# Designing a nanobody against TsgA13

The target was TsgA13, a putative ABC transporter glucose-binding protein from Haloferax volcanii: TGGDTGDTDDTEASETTASEGTTSGTTTGDVETTDGGGPSEGETVNAAWVYISEIGDLGWSWAHDQARQAVDEQYDWLETEYTEAVAPSDSERVFEQYAQGDVDVIFGTTFGYQDPMYAVAEDYPDTVFEHATGYRTRENMGRYMGRIYEPRYLAGQATGMVTENNTIGYVAAFPIPEVVRSINAMALGARSVNPEATFKVRWVNAWFDPPTAREAANALIDEGCDVIAQEQDSPAAVRAASDAGVWTSGYNAPMGQFGGENYLISPIWDWTEFYGPTLESLHEGSWEADAFWGGMETGVPMLDEWGPNVSQEVKDQVAATEEQILNDELDVWAGSAFEGESDEFLFQEMSSFVEGVEGEVPS

The starting binder was a nanobody (VHH): EVQLVESGGGLVQPGGSLRLSCAASGFLFFNYRMYWVRQAPGKGLEWVSEISTGKSLTRYADSVEGRFTISRDNAKNTLYLQMNSLRPEDTAVYYCAKGKTWYQWGSGDFDHRGQGTLVTVSS

Residues are numbered sequentially along each chain, not by an antibody scheme. All structures and outcomes were computational predictions, and none was tested experimentally.

The site combined helices, strands and loops. In the starting complex, binder CDR2 residues S52, T53, G54 and S56 hydrogen-bonded to target E273, on a helix. Binder residues 57 to 59 and W105 lay against a second helix, around target E73 and Q74, while binder W102 and Y103 met target W62. CDR1 covered target M302, L303, E305 and W306 and reached target E322 and L326.

1. L28F + G54I was predicted to impair binding relative to the start. Binder L28 had packed against target L303 and W306, and the backbone of binder G54 had hydrogen-bonded to target E273. The variant could not be placed reliably, so its contacts were unknown. Branched isoleucine may have disfavored a loop shape open to glycine, but the two mutations were not separated. Neither was kept.

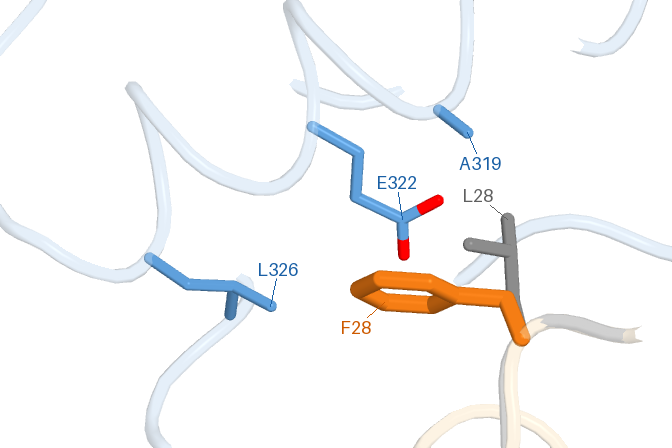
L28F near target A319, E322 and L326, with the old binder superimposed on the new pose, the old side chain gray, the new one orange and target residues blue. Each close-up shows one of several predicted models, with close polar atoms joined by dashes; the text counts only contacts that most of the models share.

2. With G54N + L57Y, predicted affinity decreased from that of the start. Binder L57 had rested against target Q74, Y75 and T272, and the new complex was too uncertain to interpret. Tyrosine may have been too large for that space, or replacing glycine may have disturbed the backbone bond to target E273. The start remained the best design so far.

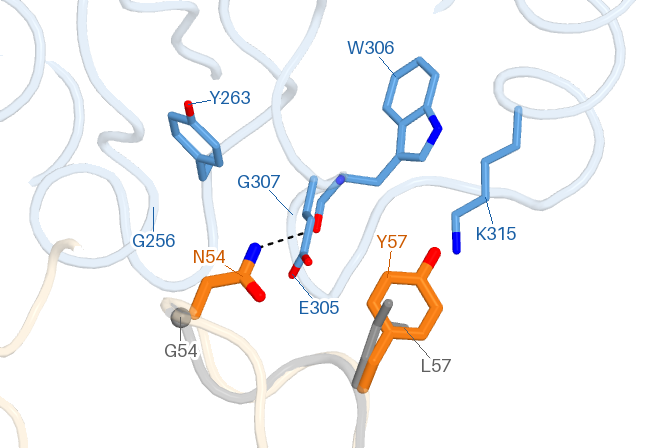
G54N + L57Y with target G256, Y263, E305, W306, G307 and K315, the old binder overlaid on the new pose.

3. L28F + R59H was predicted to bind worse than the start. Binder R59 had formed a salt bridge with target E73, which histidine, shorter and mostly uncharged, would be unlikely to preserve. Phenylalanine may also have fitted poorly at binder position 28. No dependable pose was available to distinguish these explanations, and both mutations were dropped.

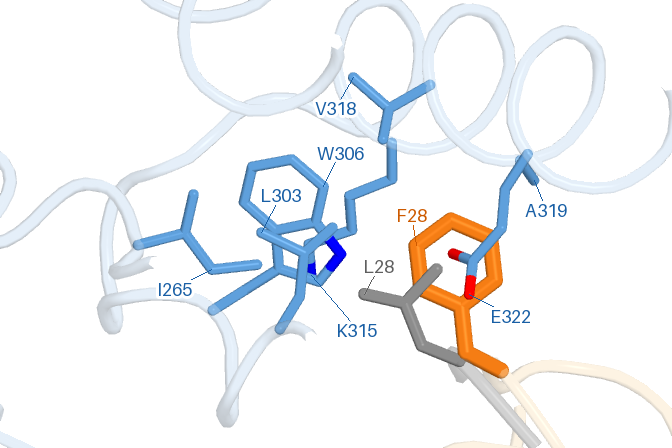
L28F among target residues including I265, L303 and W306.

4. L28M + R59K was predicted to improve binding over the start. Binder M28 retained leucine's contacts with target L303 and W306 and also reached target I265, while binder K59 preserved the salt bridge to target E73. Flexible, unbranched methionine plausibly fitted this hydrophobic patch better, although the gain could not be assigned to either mutation alone. This variant became the best design so far.

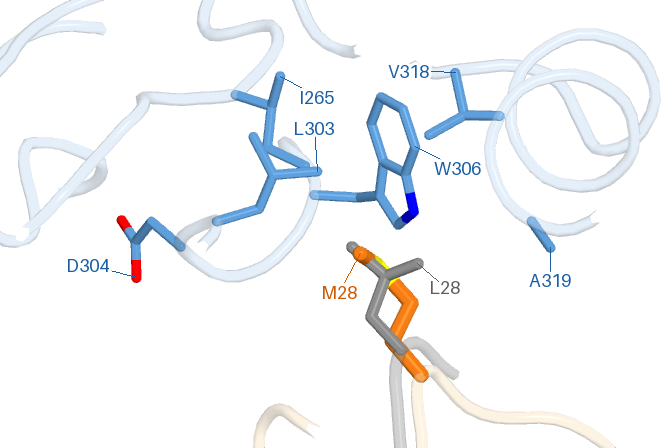
L28M with target I265, L303, W306 and their neighbors.

5. S56T was predicted to weaken binding greatly compared with variant 4. Binder S56 had hydrogen-bonded to target E273 through both backbone and side chain, and had lain against target P277. Threonine retained the hydroxyl, yet gave no reliable pose. Its added methyl group may have crowded the loop or turned the hydroxyl away. Serine was retained.

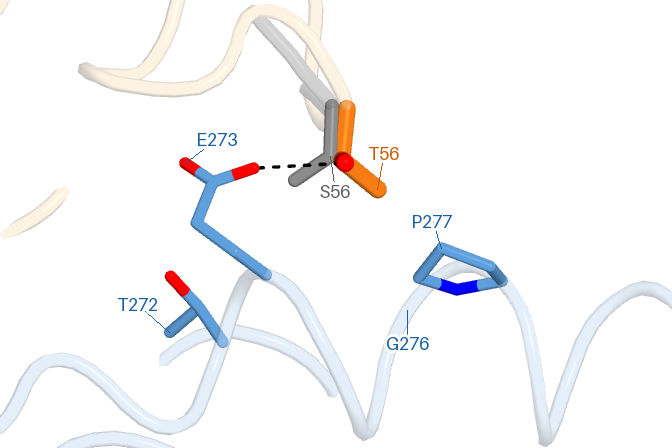
S56T beside target T272, E273, G276 and P277.

6. For Y103H, predicted affinity decreased sharply from that of variant 4. In that design binder Y103 had only grazed target Q66 and P254, and with histidine the binder's position was uncertain. Such light contacts did not explain so large a loss. Tyrosine, which may have helped shape CDR3, stayed in place.

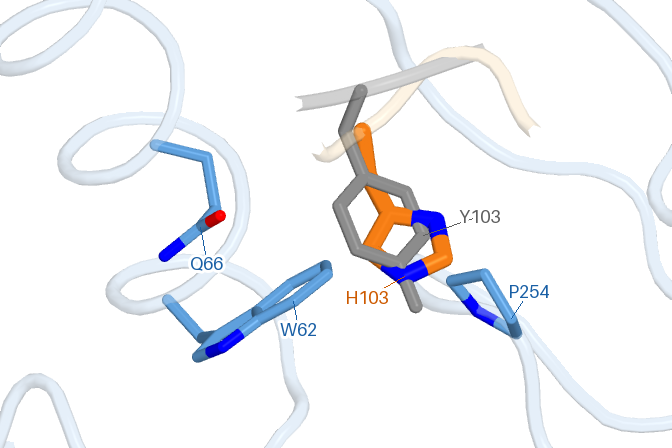
Y103H near target W62, Q66 and P254.

7. M28L + S52N was predicted to bind far worse than variant 4. The mutations removed the methionine that reached target I265 and the serine hydroxyl that bonded to target E273, and no trustworthy pose emerged. Because leucine had been accommodated in the starting complex, suspicion fell mainly on the larger asparagine, though it was not tested alone. The pair was discarded.

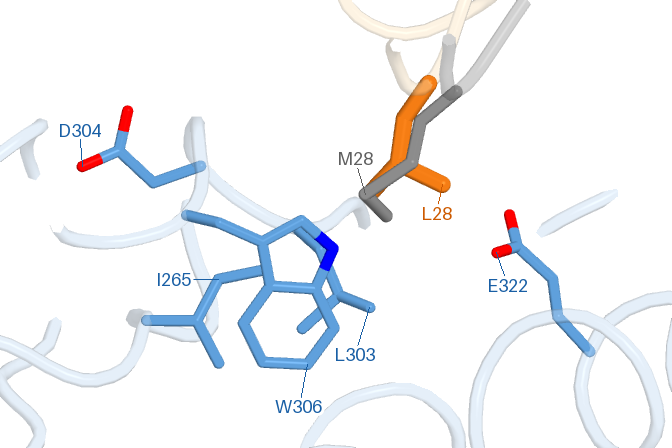
M28L with target I265, L303, D304, W306 and E322.

8. M28L + T53V was predicted to destabilize the complex greatly relative to variant 4. The side chain of binder T53 had hydrogen-bonded to target D270 and E273, which valine could not do, and leucine presumably gave up the contact with target I265. The new pose was unreliable, and this comparison alone could not divide the loss between the mutations. Neither was carried forward.

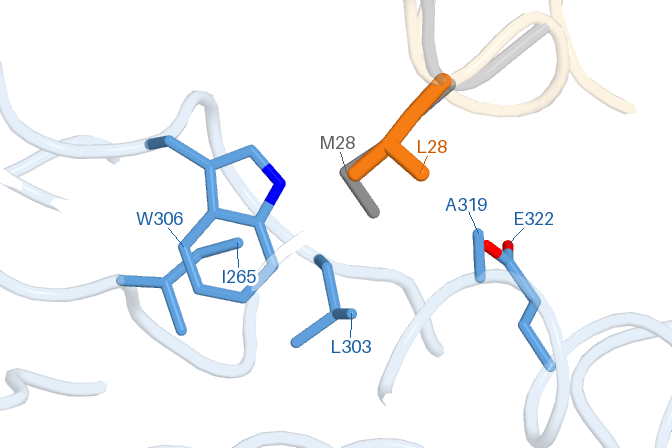
M28L with target I265, L303, W306, A319 and E322.

9. T53V alone was predicted to impair binding severely compared with variant 4. The binder could not be placed with confidence even with its M28 intact, so T53V was sufficient for a large loss like that in variant 8. Valine resembles threonine in shape but has a methyl in place of the hydroxyl. The likely cause was therefore the loss of hydrogen bonds to target D270 and E273. Variant 4 remained the best design so far.

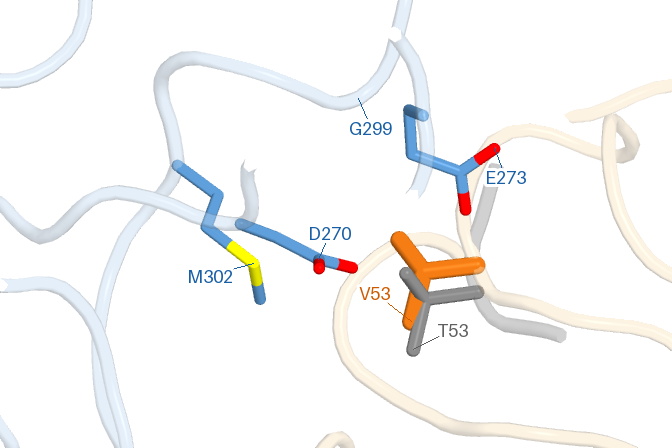
T53V beside target D270, E273, G299 and M302.

10. N31S was predicted to strengthen binding greatly over variant 4. Binder N31 had touched target M302 and hydrogen-bonded to the backbone of target L303; serine kept only the hydrogen bond. Nearby, binder M28 gained a backbone hydrogen bond to target E305, and binder F30 gained contact with target L303. The smaller side chain apparently let CDR1 settle more closely, so that the benefit arose through its neighbors. This variant became the best design so far.

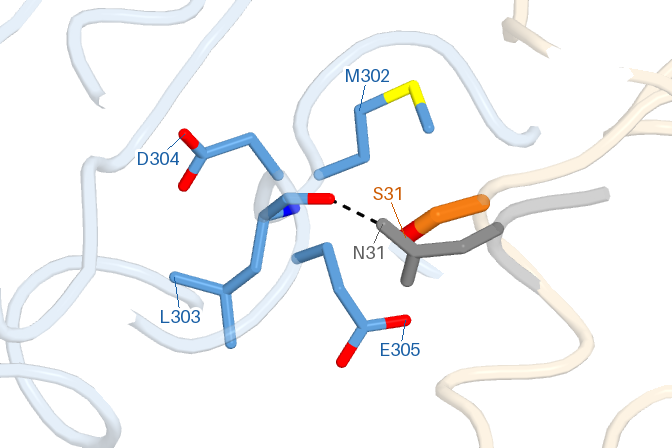
N31S alongside target M302, L303, D304 and E305.

11. With F30R + K55G, predicted affinity increased over that of variant 10. Binder F30 had packed against target M296, M302, L303 and E322; arginine instead formed a salt bridge with target E322 and lay against target L326. Binder K55 had scarcely met target E273, whereas glycine bonded to it through the backbone. Binder A75 lost contact with target L326, and binder W102 with target I268. The new polar interactions seemingly outweighed the lost packing, though their separate contributions were unknown. Both mutations were carried forward.

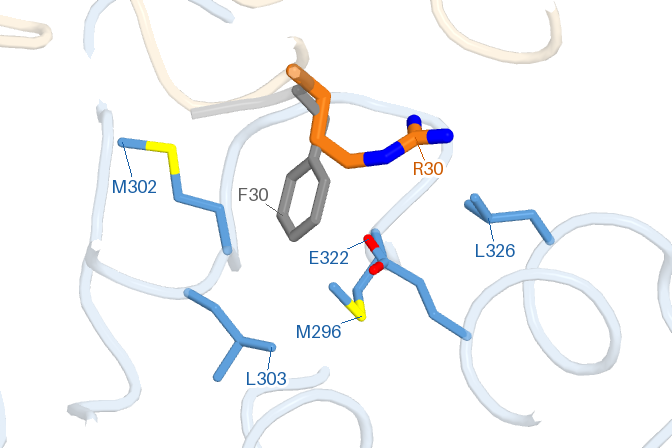
F30R among target M296, M302, L303, E322 and L326.

12. R30W was predicted to bind far worse than variant 11. Tryptophan contacted target L154, M296, M302 and L303 and hydrogen-bonded to target E322, and binder W102 regained target I268. However, the salt bridge disappeared, binder M28 lost its backbone bond to target E305, and binder L57 lost contact with target A70 and T272. Broader local packing apparently could not repay the lost charge pairing and the disturbance elsewhere. Arginine was kept.

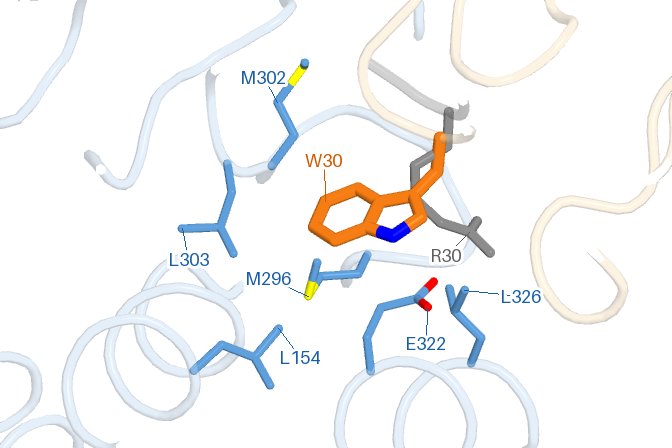
R30W among target L154, M296, M302, L303, E322 and L326.

13. L57W was predicted to weaken binding drastically relative to variant 11. Binder L57 had fitted against target A70, Q74, Y75 and T272, between the two helices. Tryptophan yielded no credible pose, perhaps because its rigid rings were too bulky for a space suited to leucine. The mutation was rejected.

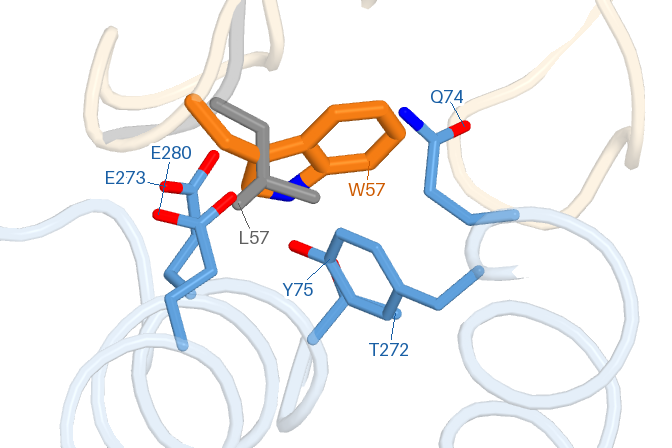
L57W with target Q74, Y75, T272, E273 and E280, the old binder superimposed on the new pose.

14. For W102N + W105N, predicted affinity decreased steeply from that of variant 11. Binder W102 had covered target W62, Q66, D270 and M302, while binder W105 had lain along target A70, E73 and Q74, hydrogen-bonding to the last. The binder shifted: its N102 touched only target D304, and its N105 made no persistent contact. Binder R30, K59 and A75 gained contacts, while M28 and L57 lost some. The small amides probably could not replace the aromatic surfaces, although neither position was tested alone. Both tryptophans were retained.

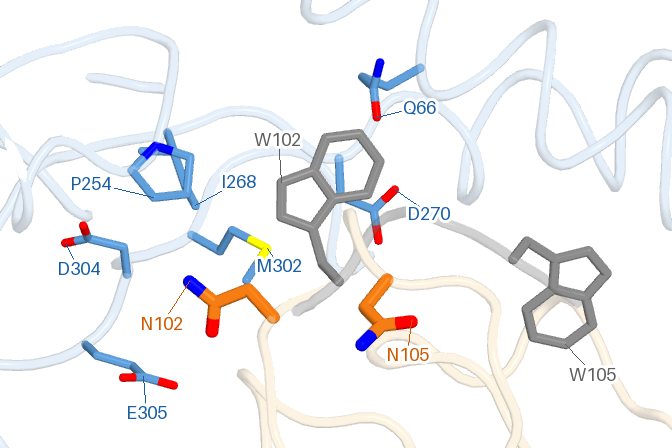
W102N + W105N with target Q66, P254, I268, D270, M302, D304 and E305.

The best design overall was variant 11, which carried L28M + F30R + N31S + K55G + R59K and was predicted to bind far better than the start: EVQLVESGGGLVQPGGSLRLSCAASGFMFRSYRMYWVRQAPGKGLEWVSEISTGGSLTKYADSVEGRFTISRDNAKNTLYLQMNSLRPEDTAVYYCAKGKTWYQWGSGDFDHRGQGTLVTVSS

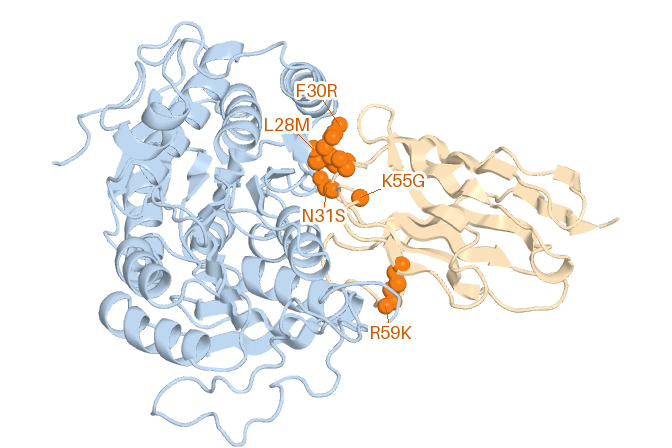
The final complex, with the target pale blue, the binder pale orange and side chains that differ from the start as orange spheres.

The predictions favored a binder that surrounded target E273 with hydrogen bonds from a compact CDR2, with hydroxyls at S52, T53 and S56 and glycines at 54 and 55. Positive side chains at binder positions 30 and 59 paired with target E322 and E73, respectively, and a small serine at 31 suited the backbone of target L303. Packing came from aliphatic binder residues M28 and L57 and aromatic W102, Y103 and W105.

Single mutations argued against removing the hydroxyl at binder position 53, adding a branch at 56, placing tryptophan at 30 or 57, or placing histidine at 103. Paired mutations argued less directly against phenylalanine at 28, asparagine at 52, larger residues at 54, histidine at 59 and replacing both CDR3 tryptophans. Overall, the predictions favored close polar complementarity to this acidic site over added bulk.